Interviewer: The binder covers a patch of the bacterial ribosomal silencing factor RsfS made of strands, loops and a helical stretch.

The target sequence is: MEERELLRKIIGLLDDKKGEDIVAFKINEVSSLADYILICTANSEVHARALAETLIEEMKKKGVSYIAVEGKENSQWICVDYGEIIVHIMTAASREFYHLESIWGACEKITSESIDVGK

The 66-residue starting minibinder is: MDEKEIFEELAKKALERVKEESGGKDPKSIIPRARVESIVKEELPDPFDKEKLKLLNEVVEEVLAQ

A model of the two together, with the target as the first chain:
């Protein structure tokens, strides 16, 4: 429950800042890395960096600190690790090229629409 | 060769490729790990069920720990 609520907050923040195609996968049954992987599309490297910076700052205000941040130097693919949730912010080109979503096809998929449907 | 050994061989090849791309940076971080998994998944044409995906993640973790 607490990690699902954290996921909802992160999706909401990214959606508010115009992150696109936000999807998450519940991966806890197949991986020890996290409970969820979240993937969000940014429209540019500048936008990806802004999304990551906004996410980090707003979560810090809520008392939630990241464990690690990767990829800020090359902002086509930025990763923010919150432990139980790993957030990938990618430009559309990077997301298409690396096919990250295909890894998790067998897992439960959560979108900004489904997370808000009263669950 | 069983399925785990196939995944191990592919993961080791993927790791070599990722190390070349990163200029020798540590491949254990999140982005390089995701790259290794993606490369292995692309080499295997059949859809993964949860058991295969779990095995892939375990194998990749073992390979990266070496």
């Amino acid at each position: 429950m607490e990690e699902r609520e954290l996921l909802r907050k992160i999706i909401g923040l990214l959606d508010d800042k115009k992150g696109e195609d936000i999807v998450a996968f519940k991966i806890n049954e197949v991986s020890s890395l996290a409970d969820y992987i979240l993937i969000c599309t940014a429209n540019s490297e500048v936008h990806a960096r802004a999304l990551a910076e906004t996410l980090i700052e707003e979560m810090k205000k809520k008392g939630v600190s990241y464990i690690a941040v990767e990829g800020k130097e090359n902002s086509q693919w930025i990763c923010v690790d919150y432990g139980e949730i790993i957030v990938h912010i990618m430009t559309a080109a990077s997301r298409e090229f690396y096919h990250l979503e295909s890894i998790w096809g067998a897992c439960e998929k959560i979108t900004s629409e489904s997370i808000d449907v009263g669950k | 060769m069983d399925e785990k050994e196939i995944f191990e061989e592919l993961a080791k090849k993927a790791l070599e490729r990722v190390k070349e791309e990163s200029g020798g940076k540590d491949p254990k971080s999140i982005i390089p790990r995701a790259r290794v998994e993606s490369i292995v998944k692309e080499e295997l044409p059949d859809p993964f069920d949860k058991e295969k995906l779990k095995l892939l993640n375990e194998v990749v973790e073992e390979v990266l720990a070496q």

How do they meet?

Designer: Through the binder's second and third helices. All structures here are computed, and every statement about binding is a prediction from a modelled interface, not a measurement.

Interviewer: What does I31N do? Binder Ile31, in helix two, lies against target Glu70, Trp77 and Cys79, and its backbone hydrogen-bonds to Glu70.

Designer: The variant is predicted to bind much more weakly than the start, our baseline. It has no reliable placement. Asparagine may be too short and polar for this patch.

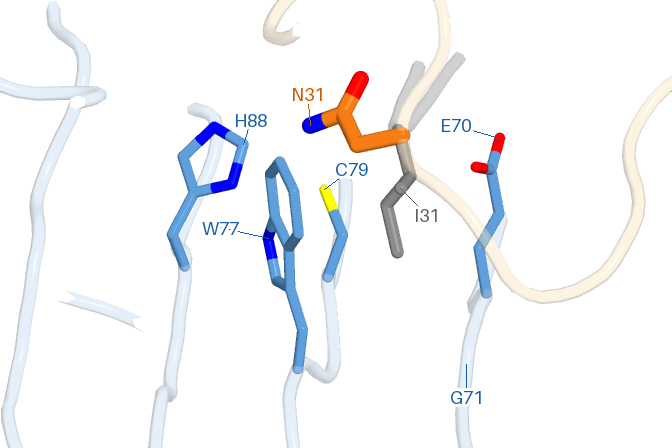
I31N overlaid on the earlier pose near target Glu70, Trp77 and Cys79, with the old side chain gray, the new orange and target residues blue. Throughout, dashed lines are the polar contacts of just the one model drawn; the text follows the consensus of the predictions, so the two can differ.

Interviewer: And E37L? Binder Glu37, on the same helix, grazes target Ile103 and Trp104.

Designer: Predicted affinity is higher, making this the baseline. Leucine rests against Trp104, and removing a charge beside hydrophobic residues probably helps.

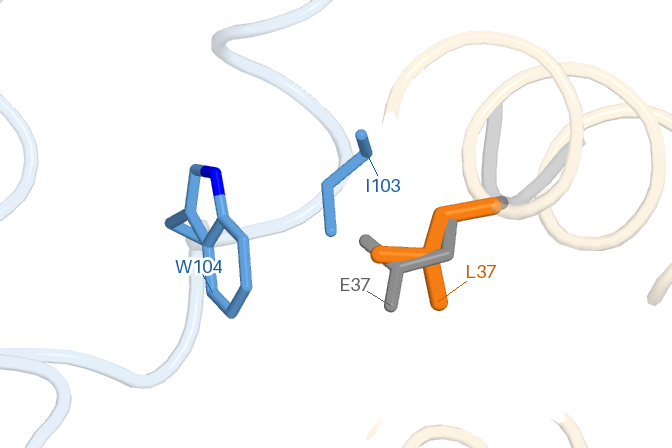
E37L beside target Ile103 and Trp104.

Interviewer: F48L changes a binder loop residue that only brushes target Ala106. What follows?

Designer: It is predicted to bind more tightly and is kept. Leucine remains peripheral, while binder Lys41 gains contact with target Ile103. The local contacts don't explain the gain.

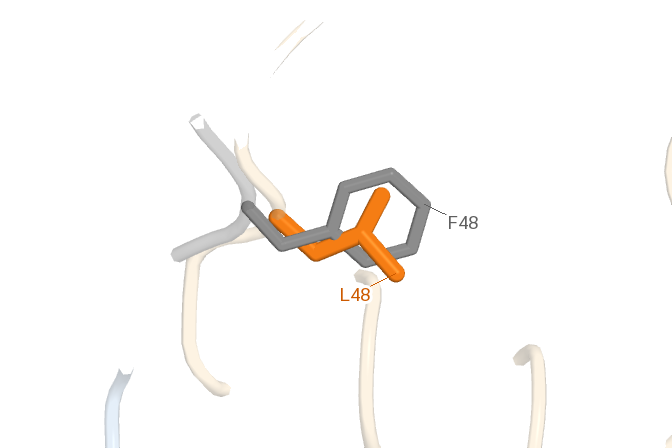
F48L, with no target residue close enough to draw.

Interviewer: What about L53R? Binder Leu53, in helix three, nestles against target Val30, Ile103 and Trp104.

Designer: Predicted affinity is far lower, so leucine stays. No dependable pose emerges, plausibly because this hydrophobic cluster cannot accommodate a long, charged side chain.

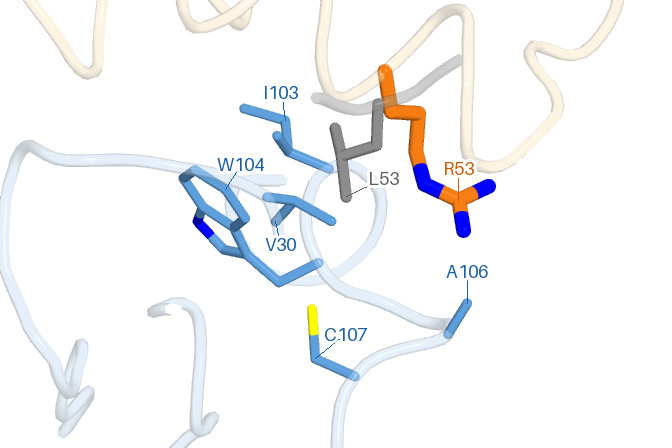
L53R near target Val30, Ile103 and Trp104.

Interviewer: Further along that helix, Glu61 skims target Leu33. How does E61R fare?

Designer: It is predicted to bind more weakly and is dropped. Arginine merely grazes target Ser32, leaving the cause unclear.

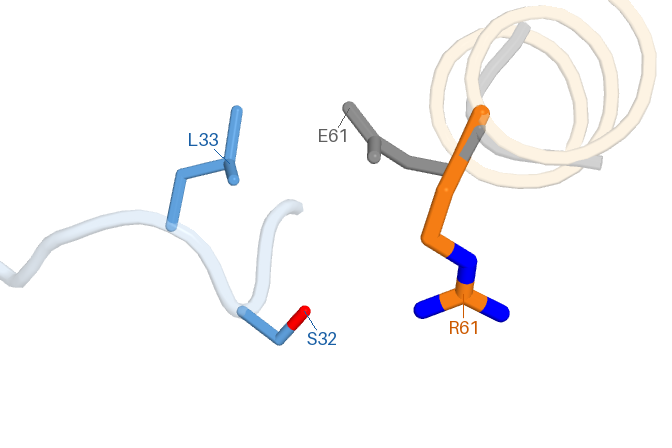
E61R near target Ser32 and Leu33.

Interviewer: Take D2S, S29G and I31K together. In the binder's loops, Asp2 has no steady target contact and Ser29 brushes target Glu70. Binder Ile31 meets target Glu70, Trp77 and Cys79.

Designer: This variant has higher predicted affinity and becomes the baseline. Binder Lys31 keeps those contacts and adds a hydrogen bond to Trp77's backbone, while the other two add none. Lysine's hydrocarbon stem may stand in for isoleucine, though no single change can be credited.

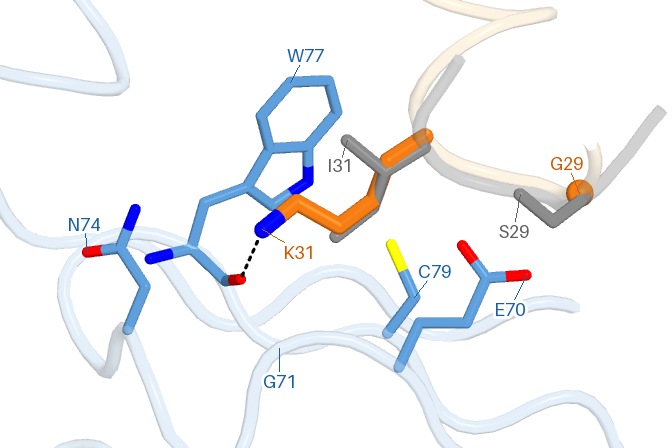
I31K and S29G near target Glu70, Trp77 and Cys79.

Interviewer: What of E3L, I30K and E43A? Neither binder glutamate steadily touches the target. Binder Ile30, in helix two, contacts target Glu70, Cys79 and Asp81, its backbone bonding to Glu70.

Designer: Much weaker binding is predicted, and the baseline stands. Without a trustworthy pose, the loss cannot be traced to any one change.

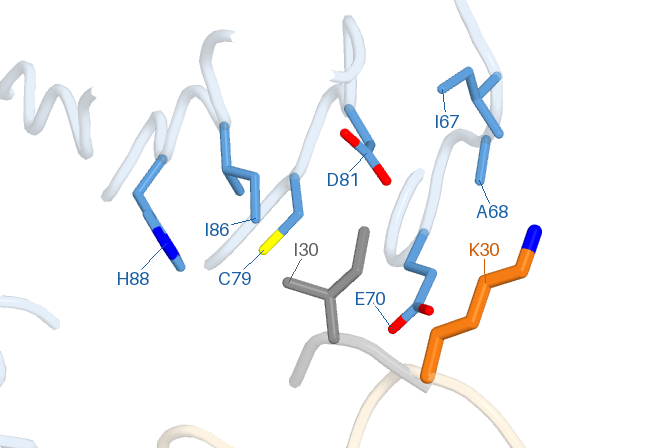
I30K overlaid on the earlier pose near target Glu70, Cys79 and Asp81.

Interviewer: And L53Q? In this baseline, binder Leu53 sits against target Val30 and Trp104.

Designer: Predicted affinity is lower, so it is discarded. Glutamine keeps Val30 and hydrogen-bonds to target Ile103's backbone but loses Trp104. The bond apparently doesn't repay the lost hydrophobic packing.

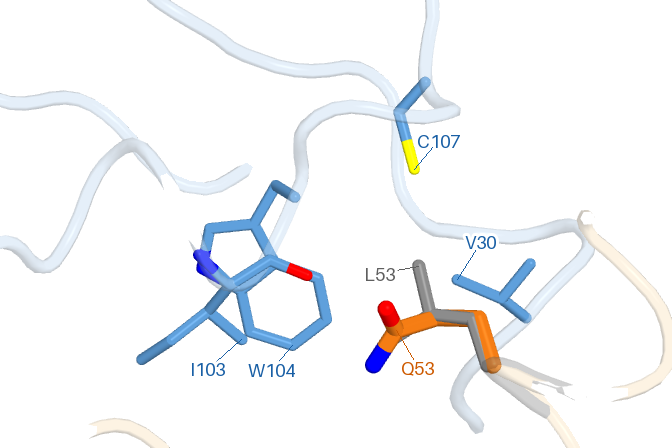
L53Q among target Val30, Ile103 and Trp104.

Interviewer: I30V shortens the binder side chain touching target Glu70, Cys79 and Asp81. Does that matter?

Designer: Predicted affinity is about the same, and the baseline holds. Valine keeps the backbone bond and trades packing against Glu70 for target Ile86, seemingly an even exchange.

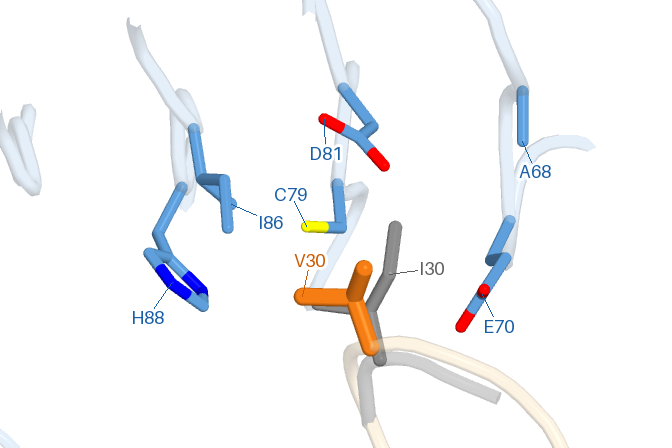
I30V near target Glu70, Cys79, Asp81 and Ile86.

Interviewer: How about L37N, where binder Leu37 covers target Ile103 and Trp104?

Designer: Predicted binding is essentially unchanged, and leucine stays. Asparagine retains only Ile103, which binder Leu56 now also meets. Perhaps being rid of glutamate matters more here than touching Trp104.

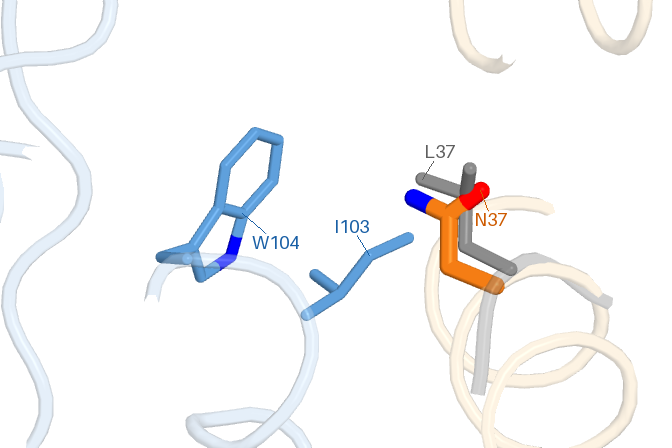
L37N beside target Ile103 and Trp104.

Interviewer: Consider K31M, S38V and N57W. Binder Lys31, Ser38 and Asn57 hydrogen-bond to the backbones of target Trp77, Tyr98 and Val30, respectively.

Designer: The variant is predicted to bind more weakly and is set aside. Methionine spreads further over the strands, valine meets target His99 and Leu100, and tryptophan bonds to target Ser31. However, all three original bonds vanish, and binder Leu37 loses target Trp104. Together those losses may outweigh the new contacts.

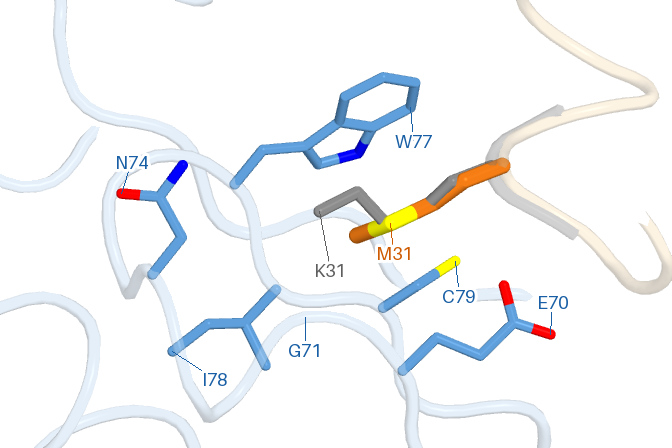
K31M near target Glu70, Trp77, Ile78 and Cys79.

Interviewer: What happens with R35M, L48M and L53P? Binder Arg35 leans on target Tyr98, binder Leu48 brushes target Ala106, and binder Leu53 meets target Val30 and Trp104.

Designer: Predicted affinity is far lower, and none is kept. Binder Met35 adds target Trp77, but Met48 has no steady contact, proline loses Trp104, and binder Lys50 loses its salt bridge to target Glu29. Proline may distort helix three, although its effect isn't isolated.

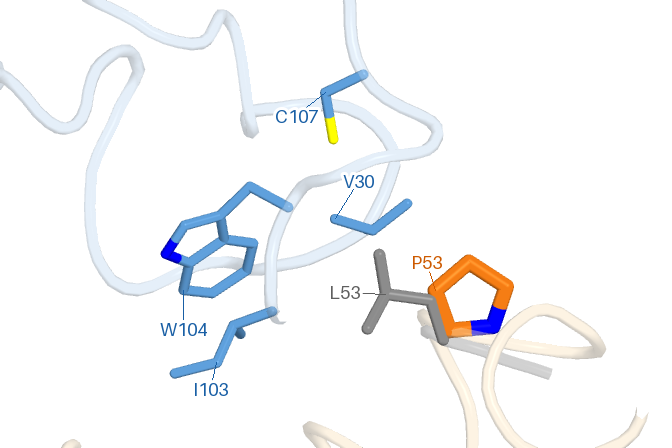
L53P near target Val30, Ile103 and Trp104.

Interviewer: And E42Y, D49W and L53I? Binder Glu42 and Asp49 graze target His99 and Ala106, respectively, while the leucine contacts target Val30 and Trp104.

Designer: This combination is predicted to bind far more weakly, leaving the baseline in place. Isoleucine keeps both partners, tryptophan still only grazes Ala106, and tyrosine has no steady partner. The contacts don't account for so large a loss.

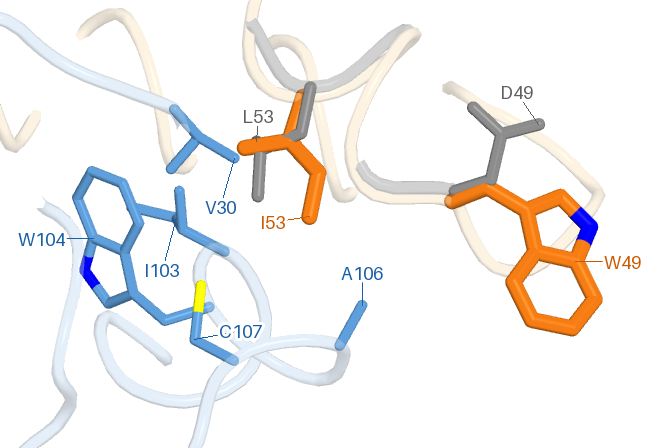
L53I and D49W near target Val30, Trp104 and Ala106.

Interviewer: What about A34V, L37F and E42Y in helix two? The alanine touches target Trp77, the leucine target Ile103 and Trp104, and the glutamate just reaches target His99.

Designer: Predicted affinity is much lower, so these are dropped. Valine adds target Leu100 and tyrosine rests on His99, but phenylalanine loses Trp104. The combined bulk may keep the helix from seating well.

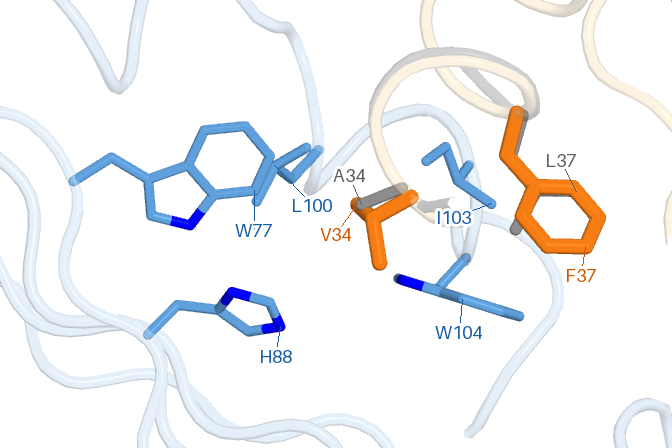
A34V and L37F near target Trp77, Leu100, Ile103 and Trp104.

Interviewer: How do I30K, R33K and R35K fare? Binder Ile30 meets target Glu70, Cys79 and Asp81, and the arginines touch target Leu33 and Tyr98, respectively.

Designer: Weaker binding is predicted, and the baseline remains. Binder Lys30 forms a salt bridge with Asp81, and the other new lysines keep their partners. But binder Lys31 loses target Cys79, and binder Asn57 loses its bond to target Val30, which may outweigh the bridge.

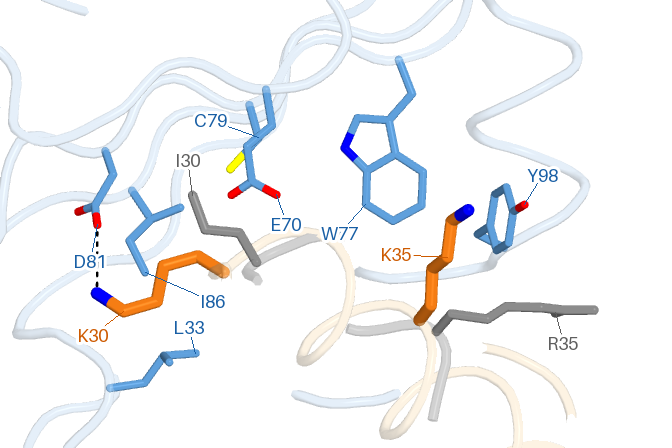
I30K and R35K near target Trp77, Asp81 and Tyr98.

Interviewer: And E42Y alone, replacing the binder glutamate that skims target His99?

Designer: Predicted affinity hardly moves, and it isn't adopted. Tyrosine makes no lasting contact. This suggests that the two earlier losses involving E42Y depend on its companion changes.

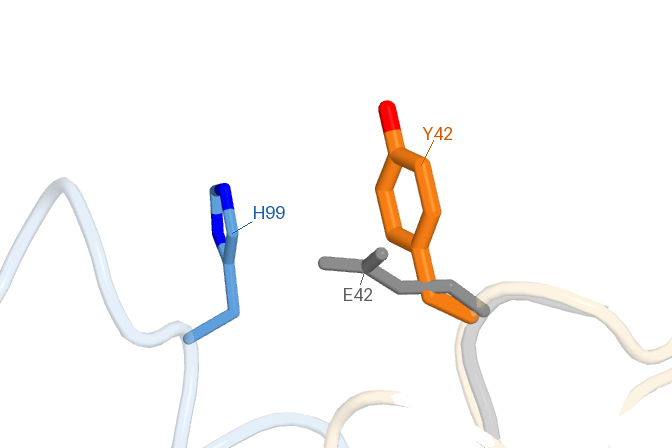
E42Y near target His99.

Interviewer: What do I30K, V36I and K41I do? In helix two, Ile30 meets target Glu70, Cys79 and Asp81, binder Val36 has no steady target contact, and binder Lys41 now rests on target Ser102.

Designer: The variant is predicted to bind more tightly and becomes the baseline. Binder Lys30 keeps the backbone bond, forms a salt bridge with Asp81 and touches target Ile86. The new isoleucines make little or no target contact, but binder Ser38 and Asn57 gain target Ile103 and Ser31, respectively. Charge pairing plausibly helps, yet I30K also appears in two variants with lower predicted affinity, so context seems to matter.

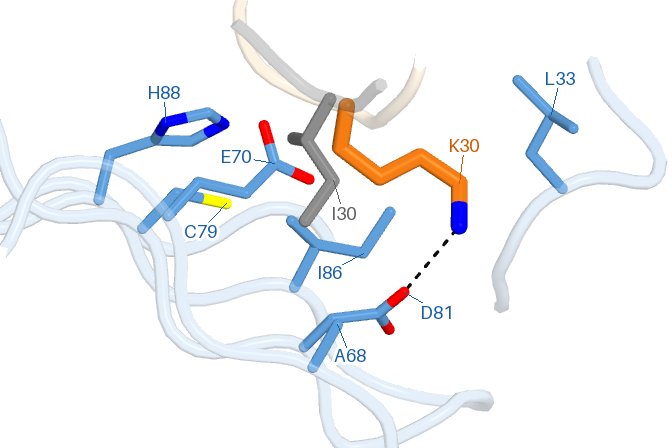
I30K near target Glu70, Asp81 and Ile86.

Interviewer: Which design is best overall?

Designer: That one, carrying D2S, S29G, I30K, I31K, V36I, E37L, K41I and F48L. It is predicted to bind much more tightly than the start, with a confidently modelled interface.

Its sequence is: MSEKEIFEELAKKALERVKEESGGKDPKGKKPRARILSIVIEELPDPLDKEKLKLLNEVVEEVLAQ

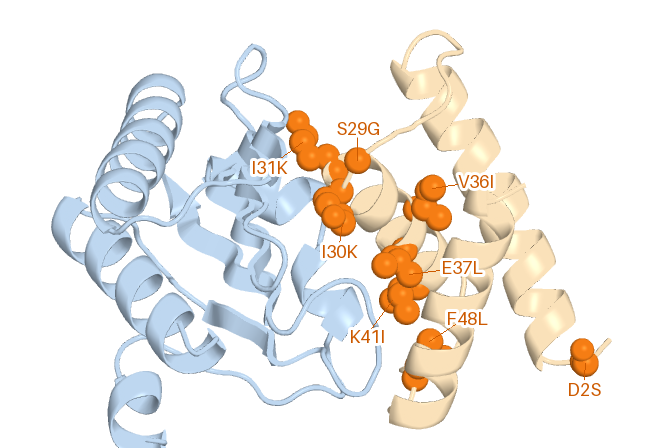
The final complex, with the target pale blue, the binder pale orange and side chains that differ from the start as orange spheres.

Interviewer: So what does this target want from a binder?

Designer: On helix two, the predictions favor backbone hydrogen bonds from positions 30 and 31 to target Glu70, and side chains there with substantial hydrocarbon portions. With suitable accompanying changes, lysines serve at both, their tips reaching target Asp81 and the backbone of target Trp77. The favored binder also keeps small Ala34 against that tryptophan, an uncharged residue at 37, and Ser38 bonded to target Tyr98's backbone.

On helix three, they favor Leu53 against target Val30, Ile103 and Trp104, flanked by binder Lys50 pairing with target Glu29 and binder Asn57 bonding to target Val30's backbone. Every variant replacing that leucine has lower predicted affinity, though only arginine and glutamine appear alone. The predictions also argue against asparagine at binder position 31, arginine at 61, and combinations that enlarge 34 and 37 together or trade hydrogen bonds to the target's backbone for extra packing.